# Nanobody variants against a YCII-related domain-containing protein

The target was a YCII-related domain-containing protein from Actinomycetes.

Target sequence: MAYFAVRYTYSDDTAELDRVRPSHREFLASLTAGPLVASGPFVGAARPSALLLLRAGSGDEVTSALDADPFWAAGLIGERLVEEWNPIIGVFADN

Starting nanobody: QVQLVETGGGLVQPGGSLRLSCTASGFTVSIYVLNWVRQAPGKGLEWLSSILSTNGTTLYADSVKGRFTISRDNAKNTLYLQMNSLQPDDTAVYFCAKIDVPYSGPAGTYWGQGTQVTVSS

Folding the sequences together gives this model.
Amino acid sequence: MAYFAVRYTYSDDTAELDRVRPSHREFLASLTAGPLVASGPFVGAARPSALLLLRAGSGDEVTSALDADPFWAAGLIGERLVEEWNPIIGVFADN
Amino acid sequence: QVQLVETGGGLVQPGGSLRLSCTASGFTVSIYVLNWVRQAPGKGLEWLSSILSTNGTTLYADSVKGRFTISRDNAKNTLYLQMNSLQPDDTAVYFCAKIDVPYSGPAGTYWGQGTQVTVSS
Repeated sequence: MAYFAVRYTYSDDTAELDRVRPSHREFLASLTAGPLVASGPFVGAARPSALLLLRAGSGDEVTSALDADPFWAAGLIGERLVEEWNPIIGVFADN
Repeated sequence: QVQLVETGGGLVQPGGSLRLSCTASGFTVSIYVLNWVRQAPGKGLEWLSSILSTNGTTLYADSVKGRFTISRDNAKNTLYLQMNSLQPDDTAVYFCAKIDVPYSGPAGTYWGQGTQVTVSS
């Protein structure tokens, strides 16, 4: 099991983002019963973007779960970066 | 008082099928996000499927897509998971979960007790 940091950068289609956002929020809330540790928007970012923190066995498991995001299915995520994150200091540090 | 009770688990041969039920009391299933999650021996929780409240959209993890089907029966206040083409790796305790998604603030999760599914020849 490892941690993964995922950055979403959203599309410019604010009307469609607003329409799909309730389903997107429900999806992310569902993942808190599984791999999702935390999710939230970056404050003051030049482009609308968010950080998602997940715990999974591999990056492929992360992308497989996040492919079900209504935002992803609707083409509303312009960039999805997935990187393994090793928290060696702080409340998430474990072996 | 919110309660979720899973039934329908058991022993099944590889390639077999089971239908799990989750009977809810204390809330109406049609207006909440409902989920199936499993925990294999010695593993963490694996999200499998959700049915969303906003439009009833069903979502699946890739590991079960095409084999598992989530549904609900509003008249019986019951959530289902139809599981087909079961394999030994599907052996786990299966939980249904209700997610409260407030407009703001953290989501809350309510769990059932779980039902054991064992896939073995």

All structures and binding changes described here were computed predictions, not experimental observations.

## Trial 1: I99W

I99W was predicted to be harmful. In the starting design, Ile99 of the binder's CDR3 packed against Ala29 on a target helix. With tryptophan there, the nanobody could not be placed reliably. Contact with an alanine brings a side chain close to the helix backbone, so there may have been too little room for an indole.

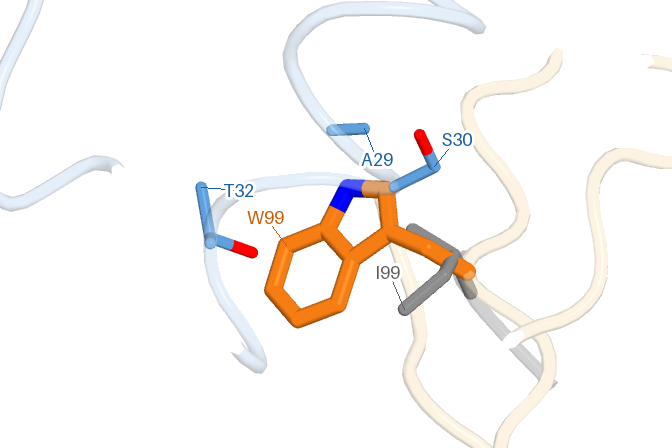
I99W beside target Ala29, Ser30 and Thr32, with the old side chain gray, the new one orange and target residues blue. Throughout, dashed lines are the polar contacts of just the one model drawn; the text follows the consensus of the predictions, so the two can differ.

## Trial 2: S50D

Predicted affinity decreased when S50D was applied to the starting design. Ser50 in CDR2 had formed a hydrogen bond with target Ser30, whereas the aspartate variant had no dependable binding geometry. A carboxylate is costly to strip of water, and it probably made a poor substitute for a small, neutral hydroxyl.

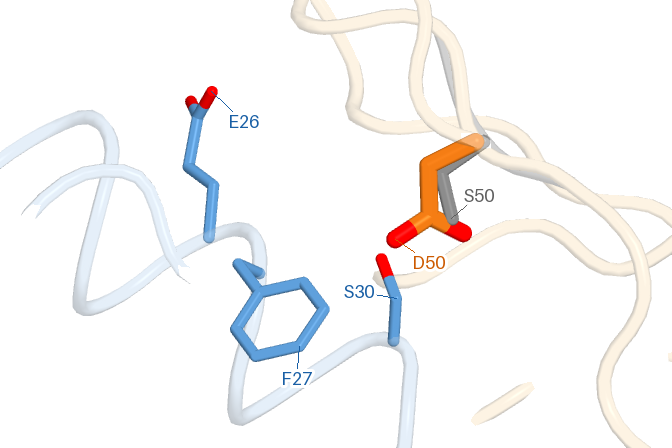
S50D overlaid on the earlier pose, with target Glu26, Phe27 and Ser30.

## Trial 3: V33E+S50N

The calculation disfavored V33E+S50N. Val33 in CDR1 had rested against target Glu26, and binder Ser50 had bonded to target Ser30. The new contacts were uncertain. Glutamate could have put one negative charge against another, and asparagine could have crowded the serine's site, but their effects were not separable.

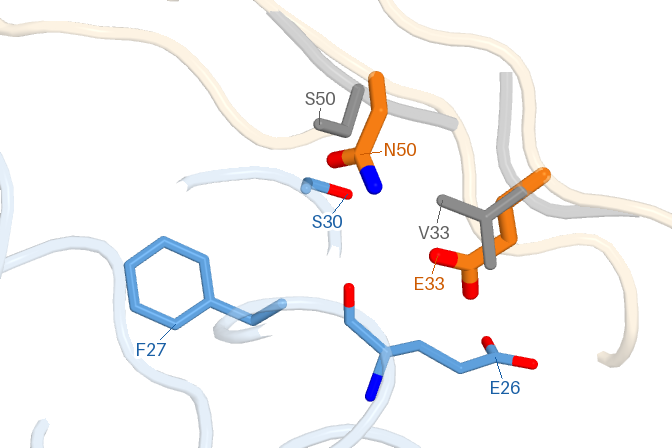
V33E+S50N overlaid on the earlier pose, near target Glu26, Phe27 and Ser30.

## Trial 4: L52Y+T54S

L52Y+T54S was predicted to destabilize the complex. In CDR2, Leu52 had lain against target Ser23 and Glu26, while Thr54 touched target Pro22 and Glu26, hydrogen-bonded to Ser23 and made a backbone hydrogen bond with Glu26. No convincing arrangement emerged for the variant. Serine kept the hydroxyl, making the bulky tyrosine the likelier, though unproven, cause.

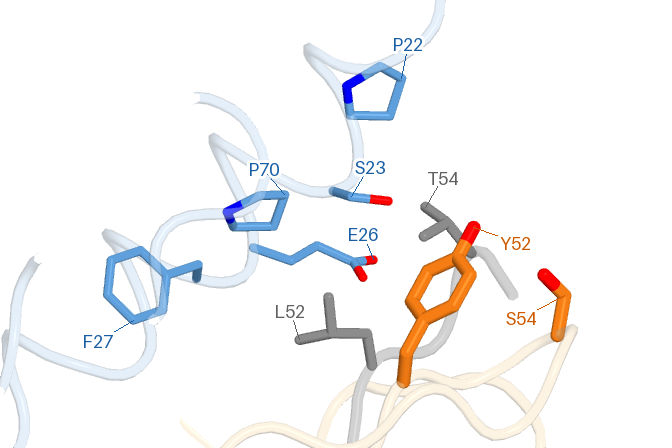
L52Y+T54S on the earlier pose, with target Pro22, Ser23, Glu26, Phe27 and Pro70.

## Trial 5: L52W+S104T

With L52W+S104T, the nanobody was predicted to bind more weakly than the starting design. Tryptophan replaced the leucine that met target Ser23 and Glu26, while Ser104 in CDR3 had no lasting contact to lose. The variant's position on the target was unresolved. A large ring at binder position 52 was again a plausible problem, though it was not tested alone.

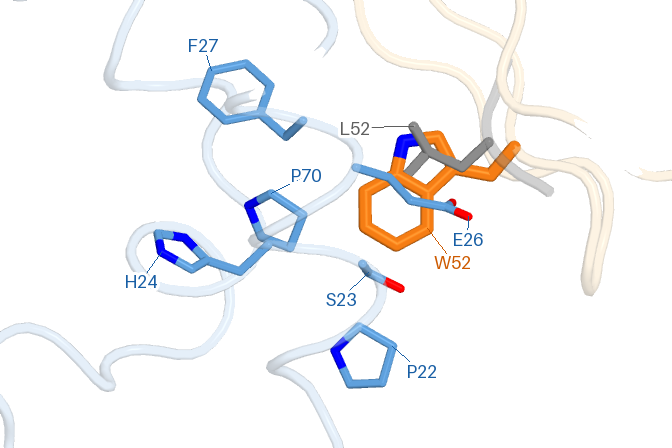
L52W on the earlier pose, among target residues including Ser23, Glu26 and Phe27.

## Trial 6: L52Y+S53N

The pair L52Y+S53N was predicted to be harmful. Next to binder Leu52, Ser53 had held target Glu26 through both backbone and side-chain hydrogen bonds. The calculation gave no trustworthy picture of the variant. The longer asparagine may have upset that close polar fit, or the tyrosine may have been enough to displace CDR2.

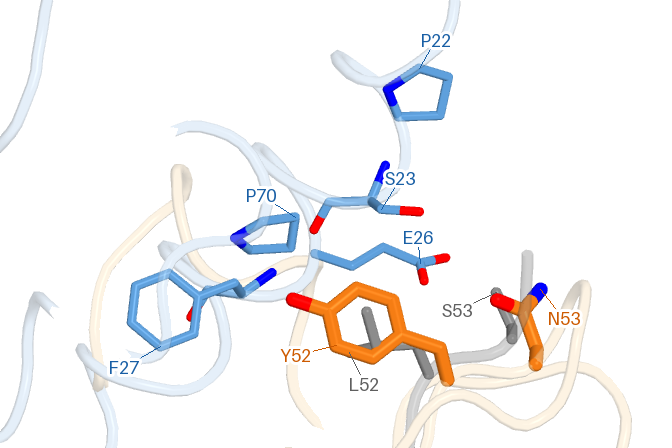
L52Y+S53N on the earlier pose, beside target Pro22, Ser23, Glu26, Phe27 and Pro70.

## Trial 7: Y103G

Predicted affinity increased greatly with Y103G, and this variant became the best design so far. Tyr103 in CDR3 had made a backbone hydrogen bond with target Arg25, whereas glycine made no persistent contact. Losing a bond did not explain the gain. Removing the ring, or giving the backbone glycine's wider range of angles, may have let the loop settle more comfortably beside the target.

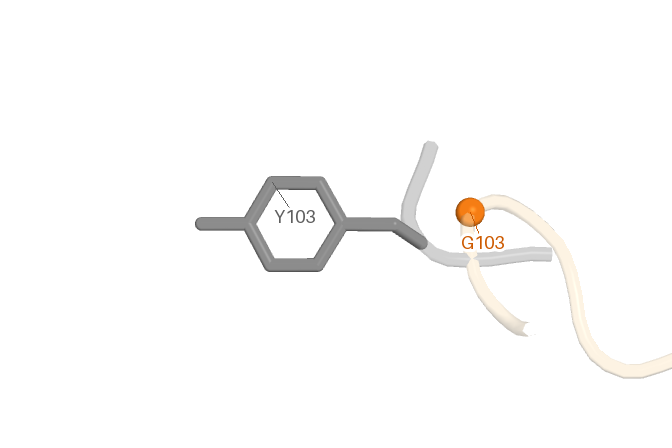
Y103G, with no target residue close enough to be drawn.

## Trial 8: I31S+T57A

Added to Y103G, I31S+T57A was predicted to stabilize the complex substantially, and both edits were carried forward in the best design so far. Neither position 31 in CDR1 nor position 57 in CDR2 touched the target consistently, before or after. Elsewhere, binder Ile99 lost its packing against target Ser30, and binder Val101 lost its contact with target Ala29.

These contacts offered no explanation for the improvement. Both edits removed a beta-branched side chain, which restricts the backbone, so an indirect effect on loop shape was possible. Neither edit could be credited individually.

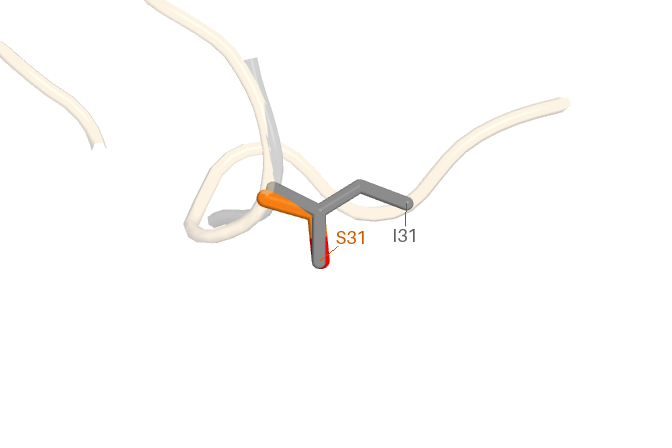
I31S, with no target residue near enough to appear.

## Trial 9: L59V+D100G

L59V+D100G was strongly disfavored by the calculation relative to the best design so far. Leu59 in CDR2 had packed against target Phe27 and Pro70, but the shorter valine met Ala65 instead. CDR3 position 100 only grazed target Ala29, as either aspartate or glycine.

The wider interface shifted too. Binder Trp47 traded target Ser30 for Gly34 and Pro35, and binder Leu52 reached target Phe27. Binder Val37 left target Ala33, and binder Ser50 lost its hydrogen bond to target Ser30. This suggested that the nanobody had slipped along the surface, although either edit could have contributed.

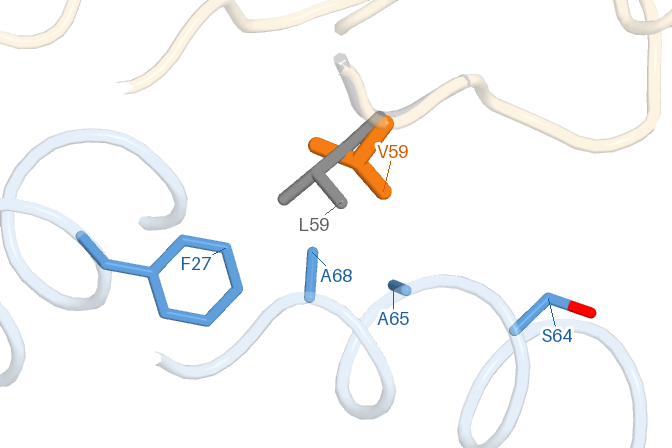
L59V with the old binder laid onto the new pose, near target Phe27, Ser64, Ala65 and Ala68.

## Trial 10: N35Y+L52R

The N35Y+L52R variant was predicted to bind much more weakly. Asn35 in CDR1 had both packed against and hydrogen-bonded to target Ser30, and binder Leu52 had touched target Ser23. No reliable complex was obtained. Tyrosine was probably too long to reproduce the amide's bond, while arginine brought length and charge to a site that had held a nonpolar side chain.

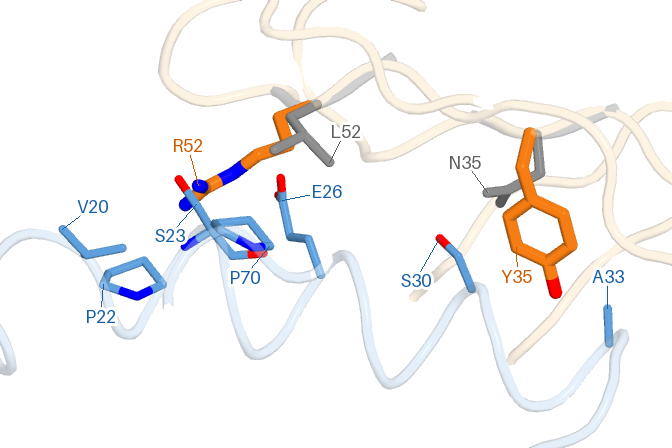
N35Y+L52R on the earlier pose, with target residues including Ser23, Glu26, Ser30 and Ala33.

## Trial 11: I99T

I99T was predicted to be very harmful. Binder Ile99 had still covered target Ala29, and the threonine variant lacked a well-defined placement. Threonine keeps the beta branch but is shorter and polar, so it likely offered too little nonpolar surface to the alanine's methyl group. Together with I99W, this suggested a need for both hydrophobicity and a close match in size.

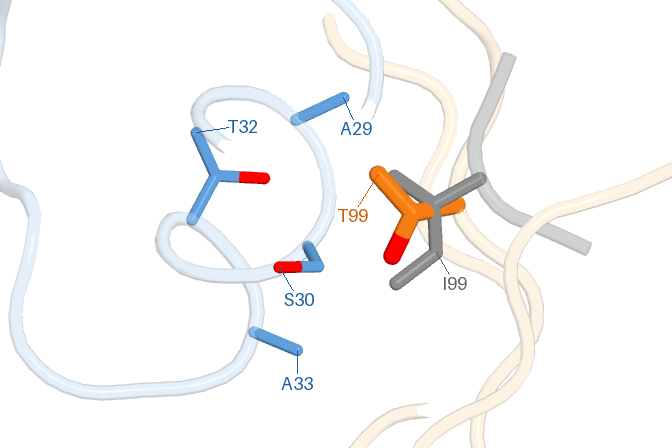
I99T beside target Ala29, Ser30, Thr32 and Ala33.

## Trial 12: D100G+S104E

With D100G+S104E, predicted affinity decreased sharply. In CDR3, position 100 gave up its glancing contact with target Ala29, and the new Glu104 merely brushed target Arg25 despite their opposite charges. Binder Leu52 and Ile99 gained packing against target Glu26 and Ser30, respectively. However, target Ser30 lost its hydrogen bond with binder Asn35 and its contact with Trp47, and binder Val37 parted from target Ala33. Those central losses probably outweighed the gains.

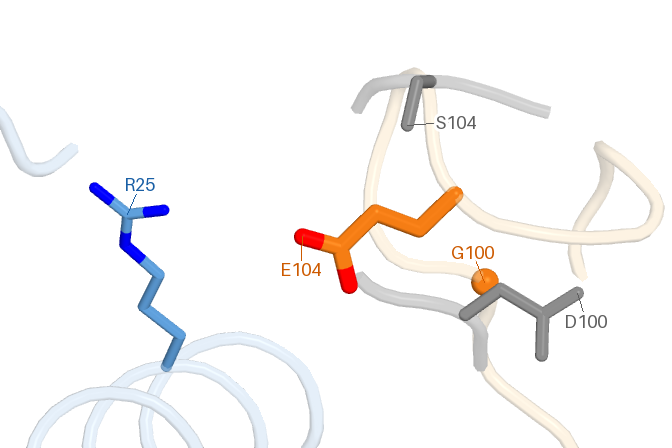
D100G+S104E with target Arg25.

## Trial 13: L52D

L52D was predicted to destabilize the complex severely. The binder's leucine had packed against target Ser23, and with aspartate the binding mode became uncertain. The edit removed nonpolar surface and put a negative charge in the neighborhood of target Glu26, either of which could have been costly. Unlike the earlier paired edits, it isolated binder position 52 as sensitive.

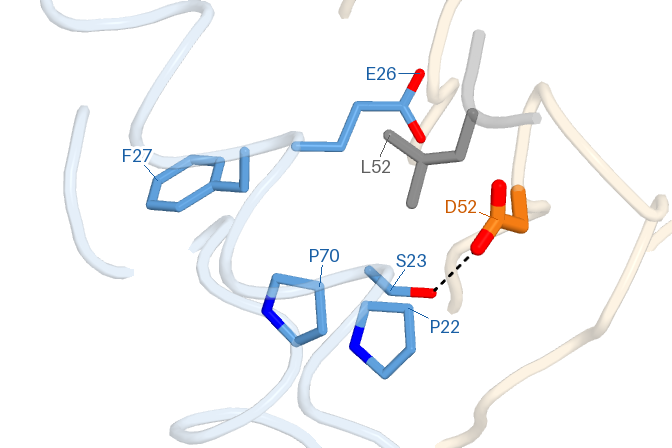
L52D among target Pro22, Ser23, Glu26, Phe27 and Pro70.

## Trial 14: L59M

The calculation strongly disfavored L59M. The binder's methionine kept the contact with target Phe27 but exchanged Pro70 for Ala68, while binder Leu52 gained target Glu26. These modest changes only partly explained so large a penalty. Valine had also lost target Pro70, which suggested that leucine's length and branched tip were particularly suited to spanning the phenylalanine and proline rings.

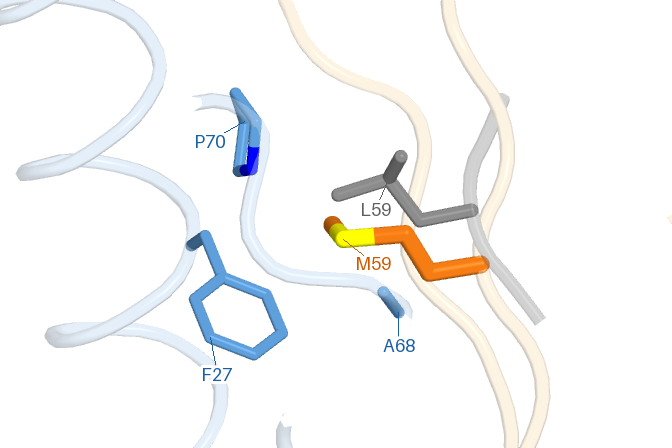
L59M with target Phe27, Ala68 and Pro70.

## Trial 15: N35T+T54A

N35T+T54A was predicted to bind more weakly than the best design so far. Binder Thr35 still touched target Ser30 but no longer hydrogen-bonded to it. Binder Ala54 made a backbone hydrogen bond with target Glu26, in place of threonine's packing against Pro22 and bond to Ser23.

Elsewhere, binder Asn55 picked up a bond to target Ser23, and binder Trp47 moved from target Ser30 to Ala65. Binder Leu52 gained target Glu26, but binder Asp62 lost its bond to target Ser64 and binder Val101 left target Arg25. The new contacts apparently did not repay the losses.

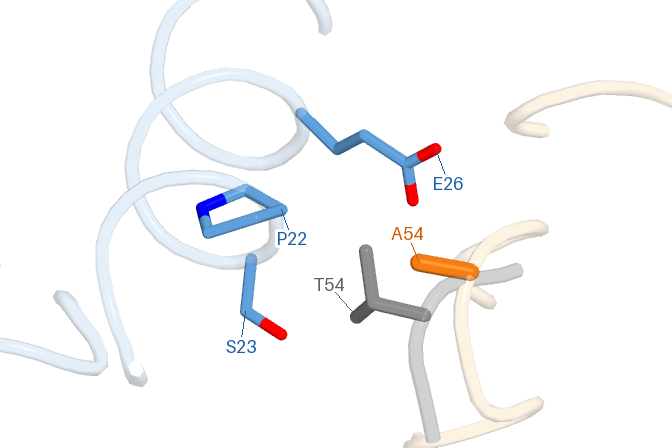
T54A beside target Pro22, Ser23 and Glu26.

## Trial 16: T54M+I99L

A large decrease in predicted affinity followed T54M+I99L. Binder Thr54 had engaged target Pro22 and Ser23, and binder Ile99 had met target Ala29. The replacements' contacts could not be assigned with confidence. Methionine added length and removed a hydroxyl, while leucine moved the branch point of a packing side chain, and either might have spoiled the fit.

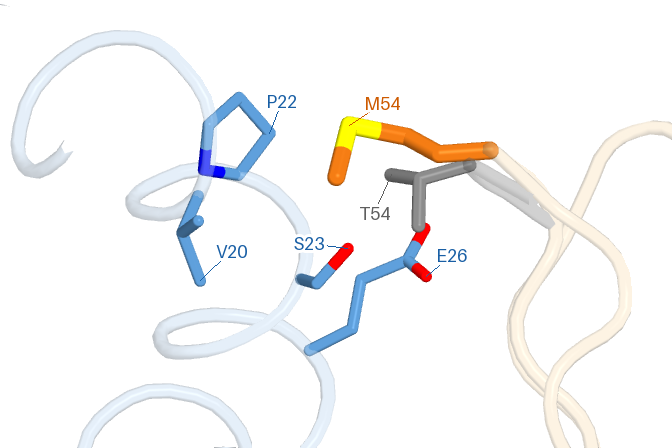
T54M on the earlier pose, near target Val20, Pro22, Ser23 and Glu26.

## Trial 17: L52M+T54W

L52M+T54W was predicted to be highly harmful. Both original CDR2 residues had contacted target Ser23, with the threonine also lying against Pro22. The variant found no credible position on the target. Tryptophan was plausibly too large for this close approach to the helix, although the flexible methionine may have added to the cost.

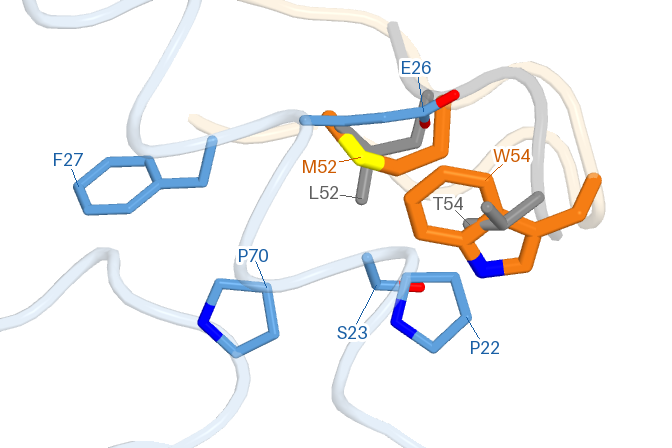
L52M+T54W on the earlier pose, with target Pro22, Ser23, Glu26, Phe27 and Pro70.

## Trial 18: T54S

T54S was predicted to be harmless, but it brought no clear advantage and was not carried forward. Binder Ser54 preserved the packing against target Pro22 and the hydrogen bond to Ser23. It added side-chain and backbone bonds with target Glu26, which binder Leu52 now touched as well. Threonine's methyl group therefore seemed dispensable. This also pointed toward tyrosine as the problem in L52Y+T54S, although that pair had been tested on the starting design.

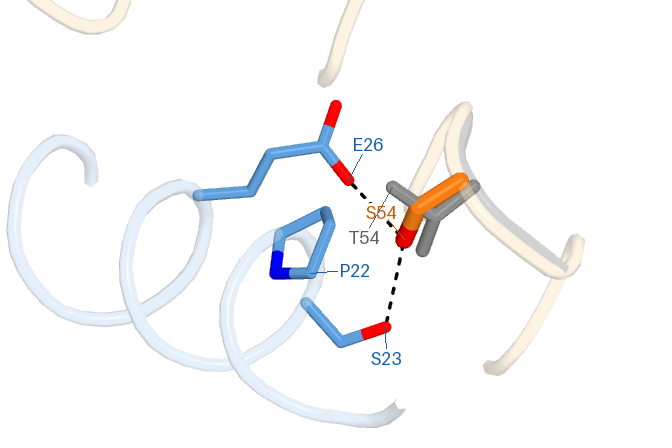
T54S beside target Pro22, Ser23 and Glu26.

## Trial 19: S50E

With S50E, the nanobody was predicted to bind far more weakly. The edit removed the binder hydroxyl that had bonded to target Ser30 and left the complex poorly defined. As with aspartate, the likely difficulty was fitting a larger, charged group into a confined polar site near target Glu26.

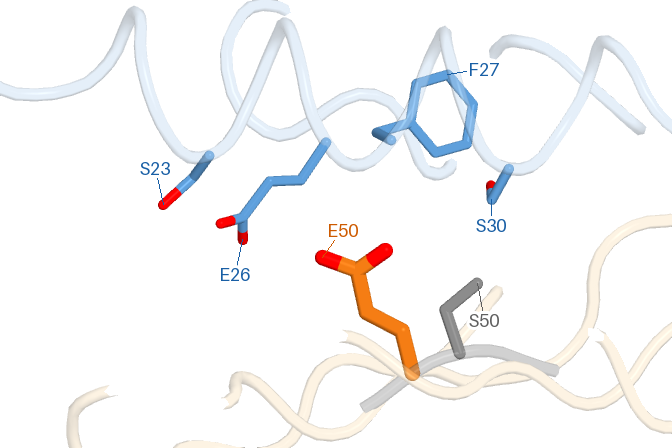
S50E among target Ser23, Glu26, Phe27 and Ser30.

## The final design and what the target wants

The best design overall carried I31S+T57A+Y103G and was predicted to bind far more tightly than the starting nanobody.

Final sequence: QVQLVETGGGLVQPGGSLRLSCTASGFTVSSYVLNWVRQAPGKGLEWLSSILSTNGATLYADSVKGRFTISRDNAKNTLYLQMNSLQPDDTAVYFCAKIDVPGSGPAGTYWGQGTQVTVSS

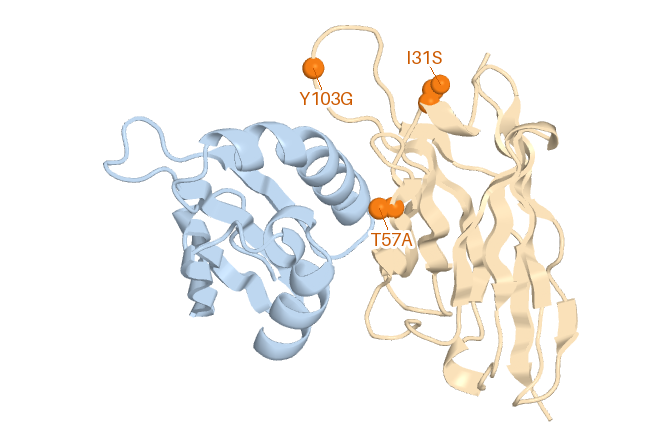
The whole final complex, with the target pale blue, the binder pale orange and the I31S+T57A+Y103G positions as orange spheres.

The predictions favored a binder that fitted closely along the target's helical stretch from Pro22 to Ala33, with compact, neutral polar side chains supplying hydrogen bonds. Binder Asn35 and Ser50 met target Ser30, and binder Ser53 held target Glu26. Either threonine or serine at binder position 54 served target Ser23. Beyond that stretch, binder Asp62 bonded to target Ser64.

Around these bonds, the predictions favored branched, medium-sized nonpolar residues on the binder: Leu52 against target Ser23, Leu59 across target Phe27 and Pro70, and Ile99 against target Ala29. Binder Val33 and Val101 lay against target Glu26, with Val101 also reaching Arg25. The framework contributed as well, though it was never varied: Trp47 covered target Phe27, Ser30 and Leu31, while Val37 and Trp111 met target Ala33.

The calculation argued against acidic residues at binder positions 50 and 52, methionine at 59, and tryptophan or threonine at 99. Bulky replacements at 35, 52 and 54 and glycine at 100 were also disfavored, but only ever tested alongside another edit. Overall, the predictions favored keeping the contacting core intact and using smaller residues at loop positions outside it: glycine at 103, and serine at 31 together with alanine at 57.